How does a binder grip a surface crowded with charges of both signs? That is the problem at this site on HutX, a bacterial heme carrier protein, where aspartate and glutamates lie among arginines and a few nonpolar side chains. Any charged group brought in must be worth the water it sheds, and may meet a like charge as well as a partner.

The target sequence is: MTHAHTATARDLARIALADDPGGILEATATRHGLSLQDTVECLPADMWTRISGTHFVDVMSDVSEWGSVTVISHTKDAILEFEGPVPAGKLGHGFYNLGGGGGLSGHLRADNCKAIVFLRRPFMGKETLSVQFFNGDGEAMFKIFVGRDEDRKLKTDQVERFTRLETRFPETGSAH

The starting binder is a nanobody: EVQLVESGGGLVQAGGSLRLSCVASGIIISGRLMAWYRQPPGNERDWVATILLKATYYADSVKGRFTVSRDNAKNTLYLQMNSLEPEDTATYYCWDKRENIWGQGTLVTVSS

In silico complex, binder last:
């Protein structure tokens, strides 16, 4: 695989995503032979902010205070969605450990998170704001979406928290 | 050279209104993520409002009172501030995400 082939795939993805930033990013990634992270970063630069995955615990601790969000785990075989709060977690035994009181529980390999991307884009005709966690292969470990109120509008308090968190840590890798 | 220049600040009584302007040069602002921030005296800079494409977002403290908009023909970002309160007293800054550039700021003082 040459450098020129990768640059061409990214260039085609950037053109497609500039034209339609609201499509299914996983399908776009597959179509262009790119990782999901590479595909997100082919979106217009105004739509995303990348920080180091070393901030995983701080980001998750912040999100644990947001209240009800949507957590998505998207694999080739399943899209699992959880609507509810993300509990505060605790490091131990090689994991960031969630839960212990009902609701969402689990064990996350925080050290596998190499990048965290804050993403603002339309999807299915609606604005979405999400925090996406990527491993070293550029695959989404999971995603956390800002929740919606009873009028199906983004929760204002979570938009504010997202906005503050997005700028709390040094940005890595500019699309410029 | 990219520059953002804010104007329209001043002294206003509580309950009053002001419109701030941020004139951009060296970039075309259409569609870009741009924001207003404010820095109250002796405090850190704090987020006020964001515009991306046609979508607008507001801090809870200003929602319903402030409106962010832009005029692409004048290459100008606006912040319409209504029902001003003394806690809105601050220097207001315009910010462009893509260039990560700030204006010089414009002071708004709201007296009781």
């Amino acid at each position: 695989m040459t450098h020129a082939h990768t640059a061409t795939a990214r260039d085609l993805a950037r053109i497609a995503l500039a034209d339609d930033p609201g499509g299914i990013l996983e399908a776009t990634a597959t179509r262009h032979g790119l990782s999901l992270q590479d595909t997100v970063e082919c979106l217009p630069a105004d739509m995303w902010t990348r920080i180091s995955g070393t901030h995983f615990v701080d980001v998750m601790s912040d999100v644990s205070e947001w209240g009800s969000v949507t957590v998505i785990s998207h694999t080739k075989d399943a899209i699992l969605e959880f609507e509810g709060p993300v509990p505060a977690g605790k490091l131990g035994h090689g994991f960031y450990n969630l839960g212990g009181g009902g609701g969402l529980s689990g064990h996350l390999r925080a050290d596998n998170c190499k990048a965290i991307v804050f993403l603002r884009r339309p999807f299915m005709g609606k604005e979405t704001l999400s925090v996406q966690f990527f491993n070293g292969d550029g695959e989404a470990m999971f995603k956390i979406f800002v929740g919606r109120d009873e009028d199906r509008k983004l929760k204002t308090d979570q938009v504010e928290r997202f906005t503050r968190l997005e700028t709390r840590f040094p940005e890595t890798g500019s699309a410029h | 050279e990219v520059q953002l220049v804010e104007s329209g600040g001043g002294l206003v009584q509580a309950g009053g209104s002001l419109r701030l302007s941020c004139v951009a040069s060296g970039i075309i602002i259409s569609g870009r993520l741009m924001a207003w921030y404010r820095q109250p005296p002796g405090n850190e800079r704090d987020w006020v409002a964001t515009i991306l494409l046609k979508a607008t977002y507001y801090a809870d403290s200003v929602k319903g009172r402030f409106t962010v908009s832009r005029d692409n023909a004048k290459n100008t970002l606006y912040l319409q501030m209504n029902s001003l309160e003394p806690e809105d007293t601050a220097t207001y800054y315009c910010w462009d995400k893509r260039e990560n550039i700030w204006g010089q700021g414009t002071l708004v003082t709201v007296s009781s």

Residues are numbered sequentially along each chain, without an antibody numbering scheme. All structures and outcomes here are computed predictions of the interface, and none is measured. The starting design serves as the first lead.

The binder's Tyr57, in CDR2, rests against the target's Leu129 and Val159. Is the nanobody a worse binder after p.Tyr57Asn? Yes, it is predicted to bind far worse. No reliable pose emerges, probably because a small polar amide cannot cover those nonpolar side chains as a ring does.

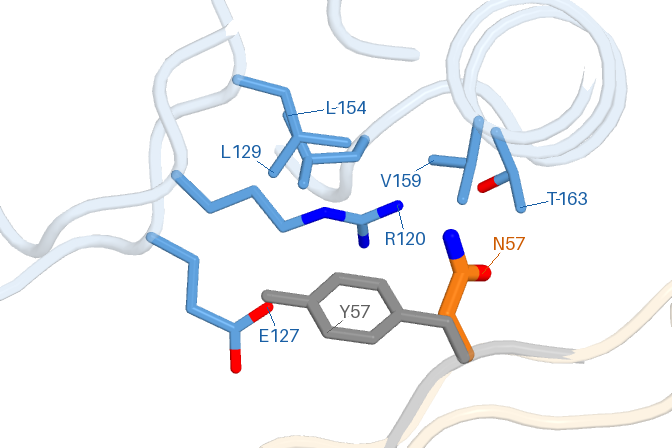
p.Tyr57Asn laid onto the earlier design's pose near target Glu127, Leu129 and Val159, with the old side chain gray, the new one orange and target residues blue. In every panel, a dashed line is a polar contact in that particular model; the discussion ignores those that don't recur across predictions.

In CDR1, Leu33 touches the target's Asp46 and hydrogen-bonds to it through the backbone. Does the p.Leu33Val variant show enhanced affinity? No, predicted affinity is greatly diminished, and the complex cannot be placed with confidence. Valine keeps the same backbone atoms, so its shorter reach or early branching may be responsible.

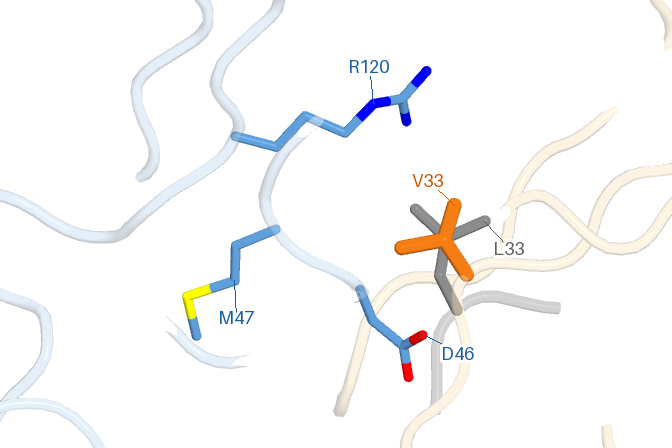
p.Leu33Val beside target Asp46, Met47 and Arg120.

Ala59 in CDR2 only grazes the target's Glu160. What's the binding verdict on p.Ala59Pro? Favorable: stronger predicted binding, and this variant becomes the current lead. Proline settles against Glu160, while the binder's Asp60 loses both a backbone hydrogen bond to that glutamate and an awkward closeness to its charge. Added packing and a stiffer backbone may both help.

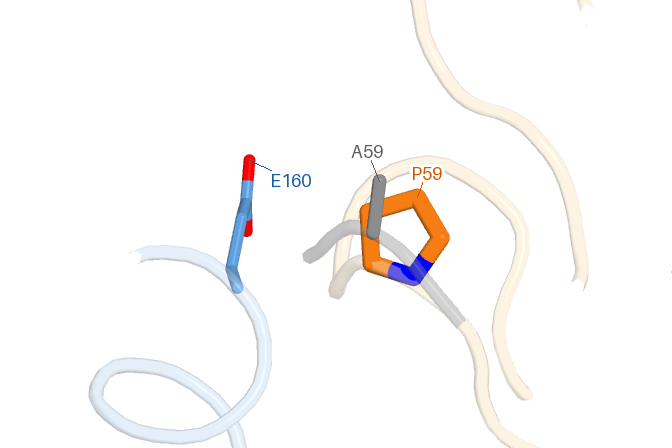
p.Ala59Pro next to target Glu160.

Leu52, also in CDR2, lies against the target's Asp46, Met47 and Arg120. Does p.Leu52Gly give better affinity than the current lead has? No, modelled affinity is poorer. Glycine makes no lasting contact, and the binder's Ala55 and Tyr57 lose some packing too, suggesting that leucine helps seat the loop.

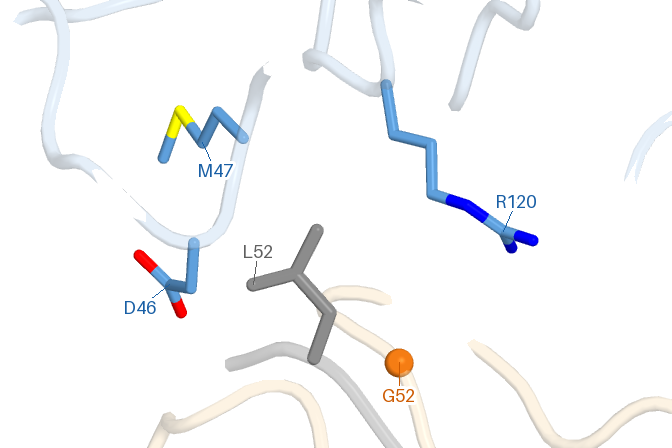
p.Leu52Gly with target Asp46, Met47 and Arg120.

The binder's Tyr58 just brushes the target's Thr156. Is p.Tyr58Phe positive, negative or null for affinity? Null, most likely, according to the prediction. Phenylalanine is equally peripheral, so the hydroxyl appears to add little, and the lead keeps its tyrosine.

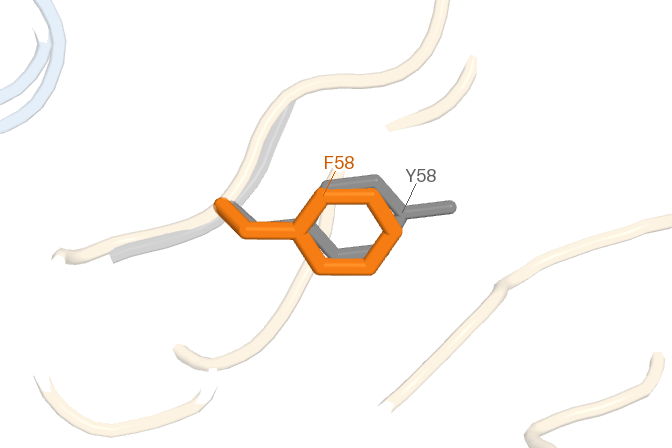
p.Tyr58Phe, with no target residue close enough to draw.

In the current lead, Tyr57 touches the target's Glu127 as well as Leu129 and Val159. Does p.Tyr57Val make a worse binder? Yes, a much worse one in the model, with no dependable pose. Being nonpolar is apparently not enough here, as valine lacks the ring's length and flat face.

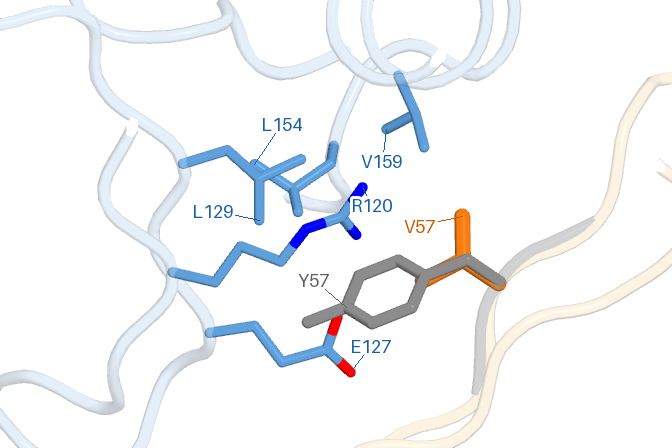
p.Tyr57Val laid onto the earlier design's pose near target Glu127, Leu129 and Val159.

Would p.Leu52Met, at the binder's contact with target Asp46, Met47 and Arg120, enhance affinity? No, computed affinity drops sharply, and no convincing pose is found. Methionine is close to leucine in volume, so its unbranched, flexible shape may be the trouble, though there are no contacts to confirm this.

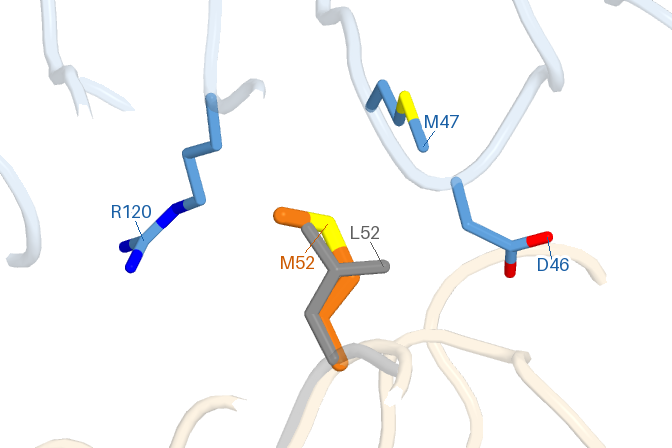
p.Leu52Met laid onto the earlier design's pose near target Asp46, Met47 and Arg120.

What's the verdict on p.Tyr57Asp, which replaces the binder's ring against target Glu127, Leu129 and Val159? Unfavorable: far weaker predicted binding, without a trustworthy pose. Losing the ring is probably damaging enough, and a carboxylate near Glu127 could add repulsion.

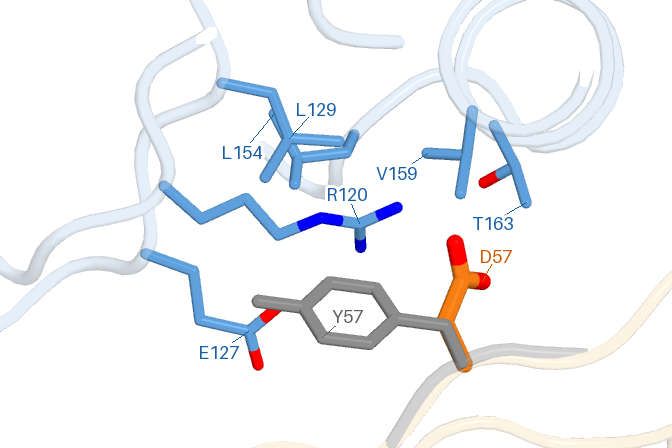
p.Tyr57Asp laid onto the earlier design's pose near target Glu127, Leu129 and Val159.

Does p.Leu52Ile, an isomer swap in the binder facing target Asp46, Met47 and Arg120, give better affinity? No, predicted affinity is much poorer. Isoleucine still touches Asp46 and Met47 but misses Arg120. Glycine misses it too and costs less, so the branch close to the backbone may also disturb the loop.

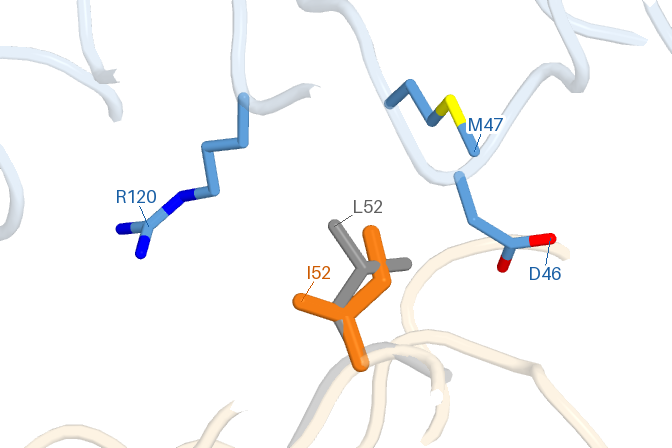
p.Leu52Ile beside target Asp46, Met47 and Arg120.

How does p.Tyr57His rate in the binder position that covers target Glu127, Leu129 and Val159? Null, most likely: computed binding is about the same, and Tyr57 stays. Histidine gives up Leu129 but still packs against Val159 and Glu127, adding a hydrogen bond to the latter. Set beside asparagine, valine and aspartate, this suggests that an aromatic ring is what matters.

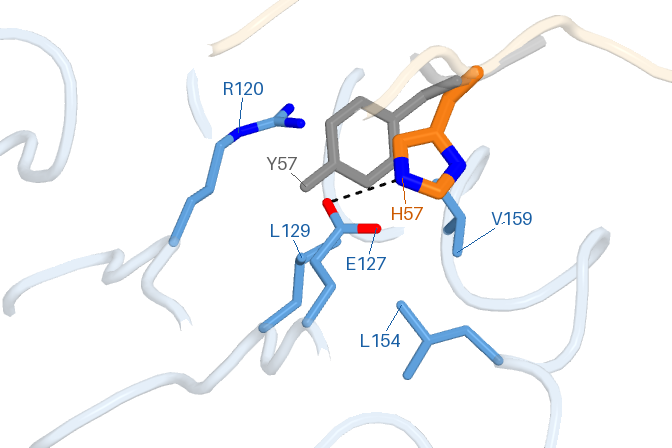
p.Tyr57His near target Glu127, Leu129 and Val159.

Ala55 in CDR2 touches the target's Glu127. Is the nanobody a worse binder after p.Ala55Phe? No, it is predicted to bind better, and the replacement joins Pro59 in the current lead. The ring keeps Glu127 and reaches the target's Pro122, which the binder's Leu53 now meets as well. Proline is a good partner for an aromatic face, so this probably buries useful surface.

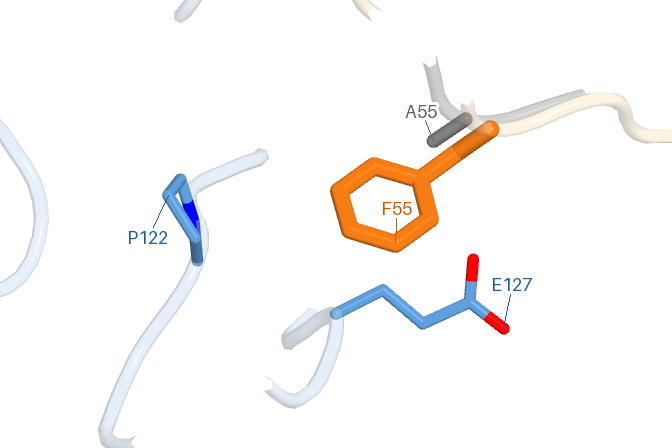
p.Ala55Phe with target Pro122 and Glu127.

With the binder's Phe55 now against target Pro122 and Glu127, does p.Phe55Val enhance affinity? No, modelled affinity is diminished. Valine hardly reaches Glu127, and both it and Leu53 are out of touch with Pro122, which supports the idea that this spot needs a large side chain.

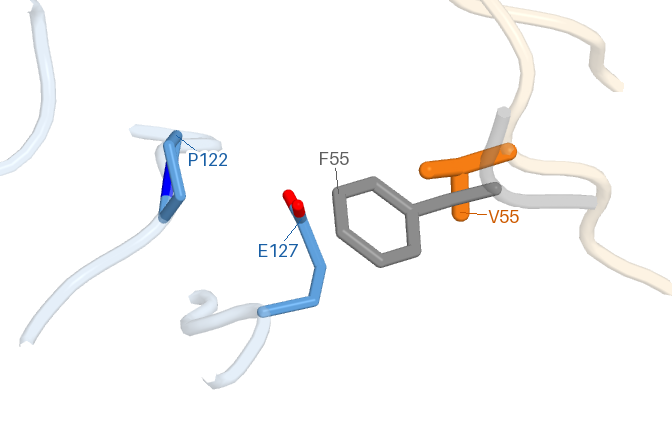
p.Phe55Val with target Pro122 and Glu127.

The binder's Leu33 still has its packing and backbone hydrogen bond with the target's Asp46. What's the verdict on p.Leu33Lys? Unfavorable: weaker predicted binding. Lysine keeps both contacts and forms a salt bridge with the target's Glu166, but comes near the positive Arg120, while the binder's Lys97 trades target Thr49 for Glu171. The new ion pairs may not repay the repulsion and lost hydration.

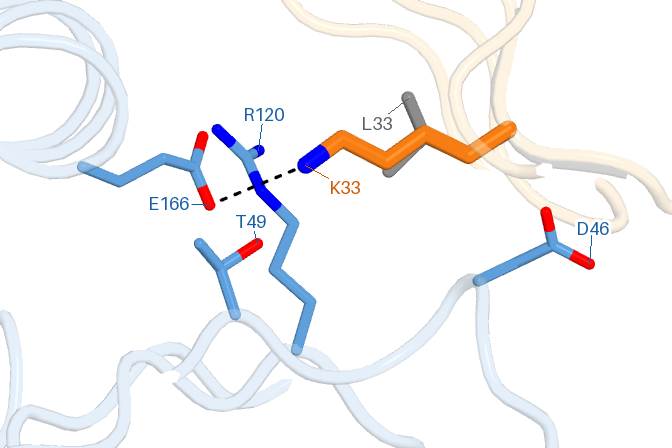
p.Leu33Lys among target Asp46, Arg120 and Glu166.

Does p.Leu33Arg + p.Phe55Trp, changing the binder's contact with target Asp46 and its contact with Pro122 and Glu127, give better affinity? Yes, predicted affinity is better, and both replacements enter the current lead. Arginine keeps the old contacts, hydrogen-bonds to the Asp46 backbone, pairs with Glu166 and packs against Arg120 despite their like charges. Tryptophan spreads over the target's Arg121, Pro122, Lys126 and Glu127. Either could account for the gain, since they arrive together.

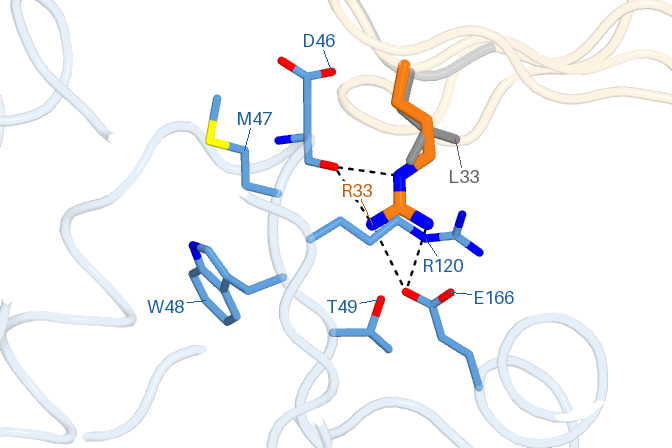
p.Leu33Arg among target Asp46, Arg120 and Glu166.

The binder's Arg33 now links target Asp46, Arg120 and Glu166, and Pro59 rests on Glu160. Is p.Arg33Met + p.Pro59Tyr positive, negative or null? Strongly negative, by the prediction. Methionine keeps the packing but loses the Glu166 salt bridge and the bond to the Asp46 backbone. Tyrosine still touches Glu160, though the binder's Asp60 loses its hydrogen bond there. The blame cannot be divided between the two.

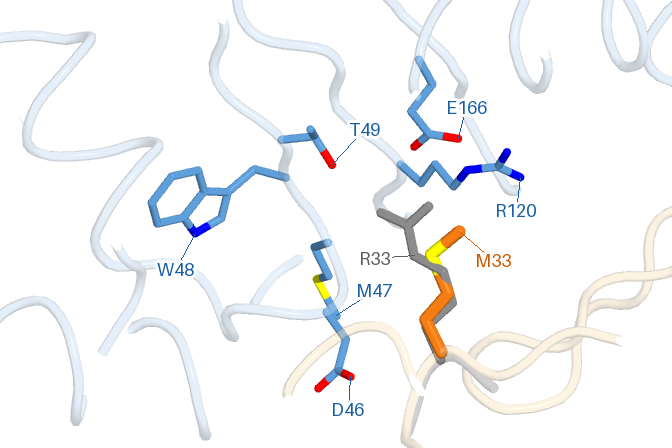
p.Arg33Met among target Asp46, Arg120 and Glu166.

Arg32 in CDR1 scarcely meets the target's Asp46, whereas Lys97 in CDR3 packs against it, hydrogen-bonds to the backbone of Ala45 and Trp48, and pairs with Glu171. Does p.Arg32Tyr + p.Lys97Asn make a worse binder? Yes, predicted binding is far worse, and no credible pose remains. Short, neutral asparagine is unlikely to reproduce lysine's network, but the change at 32 may contribute too.

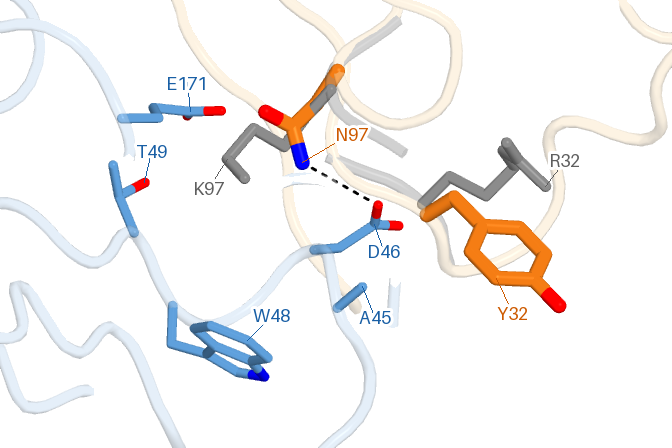
p.Arg32Tyr + p.Lys97Asn near target Ala45, Asp46, Trp48 and Glu171.

Does p.Arg33Lys, at the binder's link to target Asp46, Arg120 and Glu166, enhance affinity? No, computed affinity is diminished. Lysine retains the Glu166 salt bridge and stays near Arg120's charge, but loses the packing against Arg120 and the bond to the Asp46 backbone. This single replacement suggests that arginine's flat guanidinium group, with its extra hydrogen-bond donors, offers more than charge alone.

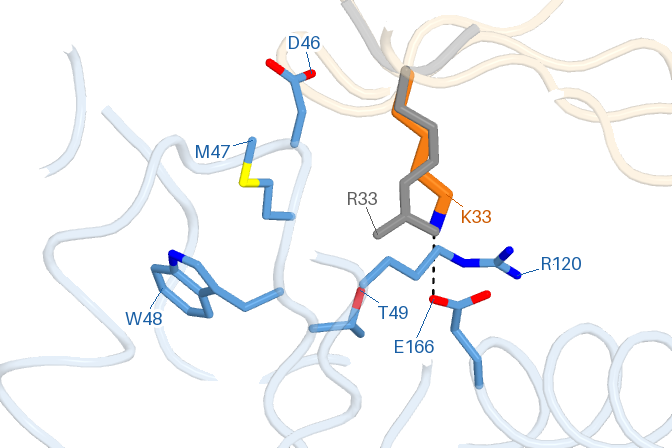
p.Arg33Lys among target Asp46, Arg120 and Glu166.

What's the verdict on p.Arg33Met + p.Trp55His, altering that same link and the binder's cover over target Arg121, Pro122, Lys126 and Glu127? Unfavorable: much weaker predicted binding. Methionine again lacks arginine's polar side-chain contacts, and histidine touches only Glu127. Both losses plausibly matter, although neither is tested alone.

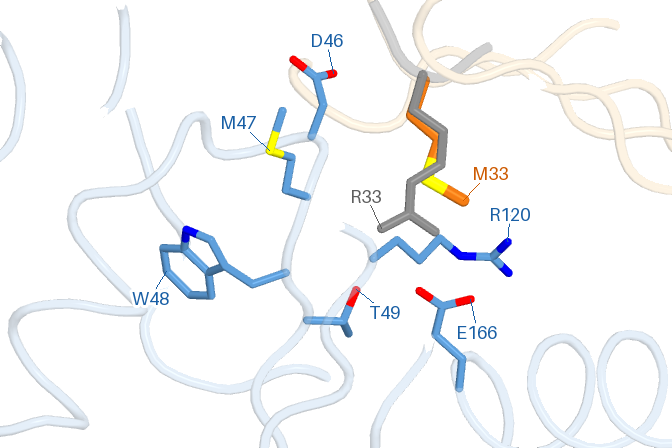
p.Arg33Met near target Asp46, Arg120 and Glu166.

The best design overall carries p.Leu33Arg + p.Ala55Trp + p.Ala59Pro. Its interface is modelled with confidence, and it is predicted to bind far better than the starting nanobody.

Its sequence is: EVQLVESGGGLVQAGGSLRLSCVASGIIISGRRMAWYRQPPGNERDWVATILLKWTYYPDSVKGRFTVSRDNAKNTLYLQMNSLEPEDTATYYCWDKRENIWGQGTLVTVSS

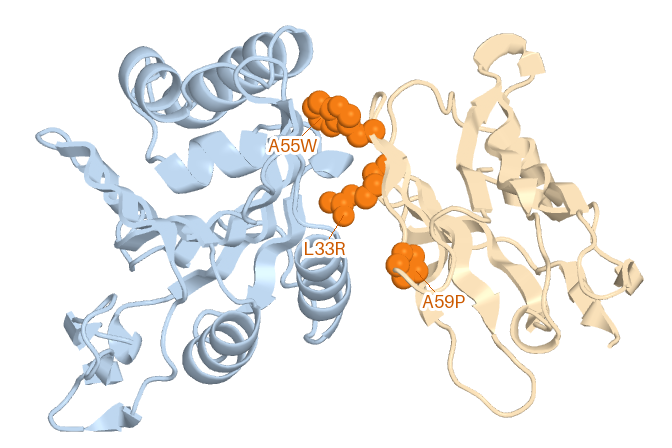
The whole final complex, with the target pale blue, the binder pale orange and the side chains that differ from the start as orange spheres.

For this target, the predictions favor a CDR2 that supplies shape and surface: leucine at 52 against target Arg120, a large aromatic at 55 over Pro122 and Glu127, tyrosine or histidine at 57 near Val159, and proline at 59 against Glu160. Position 58 accepts phenylalanine or tyrosine. At binder position 33, arginine is preferred to lysine for joining target Asp46 and Glu166, although its advantage over leucine is only seen together with Trp55.

The best model also retains Lys97 and Arg98 around the target's Asp46, plus framework contacts from the binder's Asp46 to target Arg164, Trp47 to Glu160 and Thr163, and Lys63 to Thr156. None of these is tested singly. The predictions argue against small side chains at 55, losing the ring at 57, valine at 33, and even conservative swaps at 52. They also warn that on this crowded surface a new salt bridge does not by itself make a better design.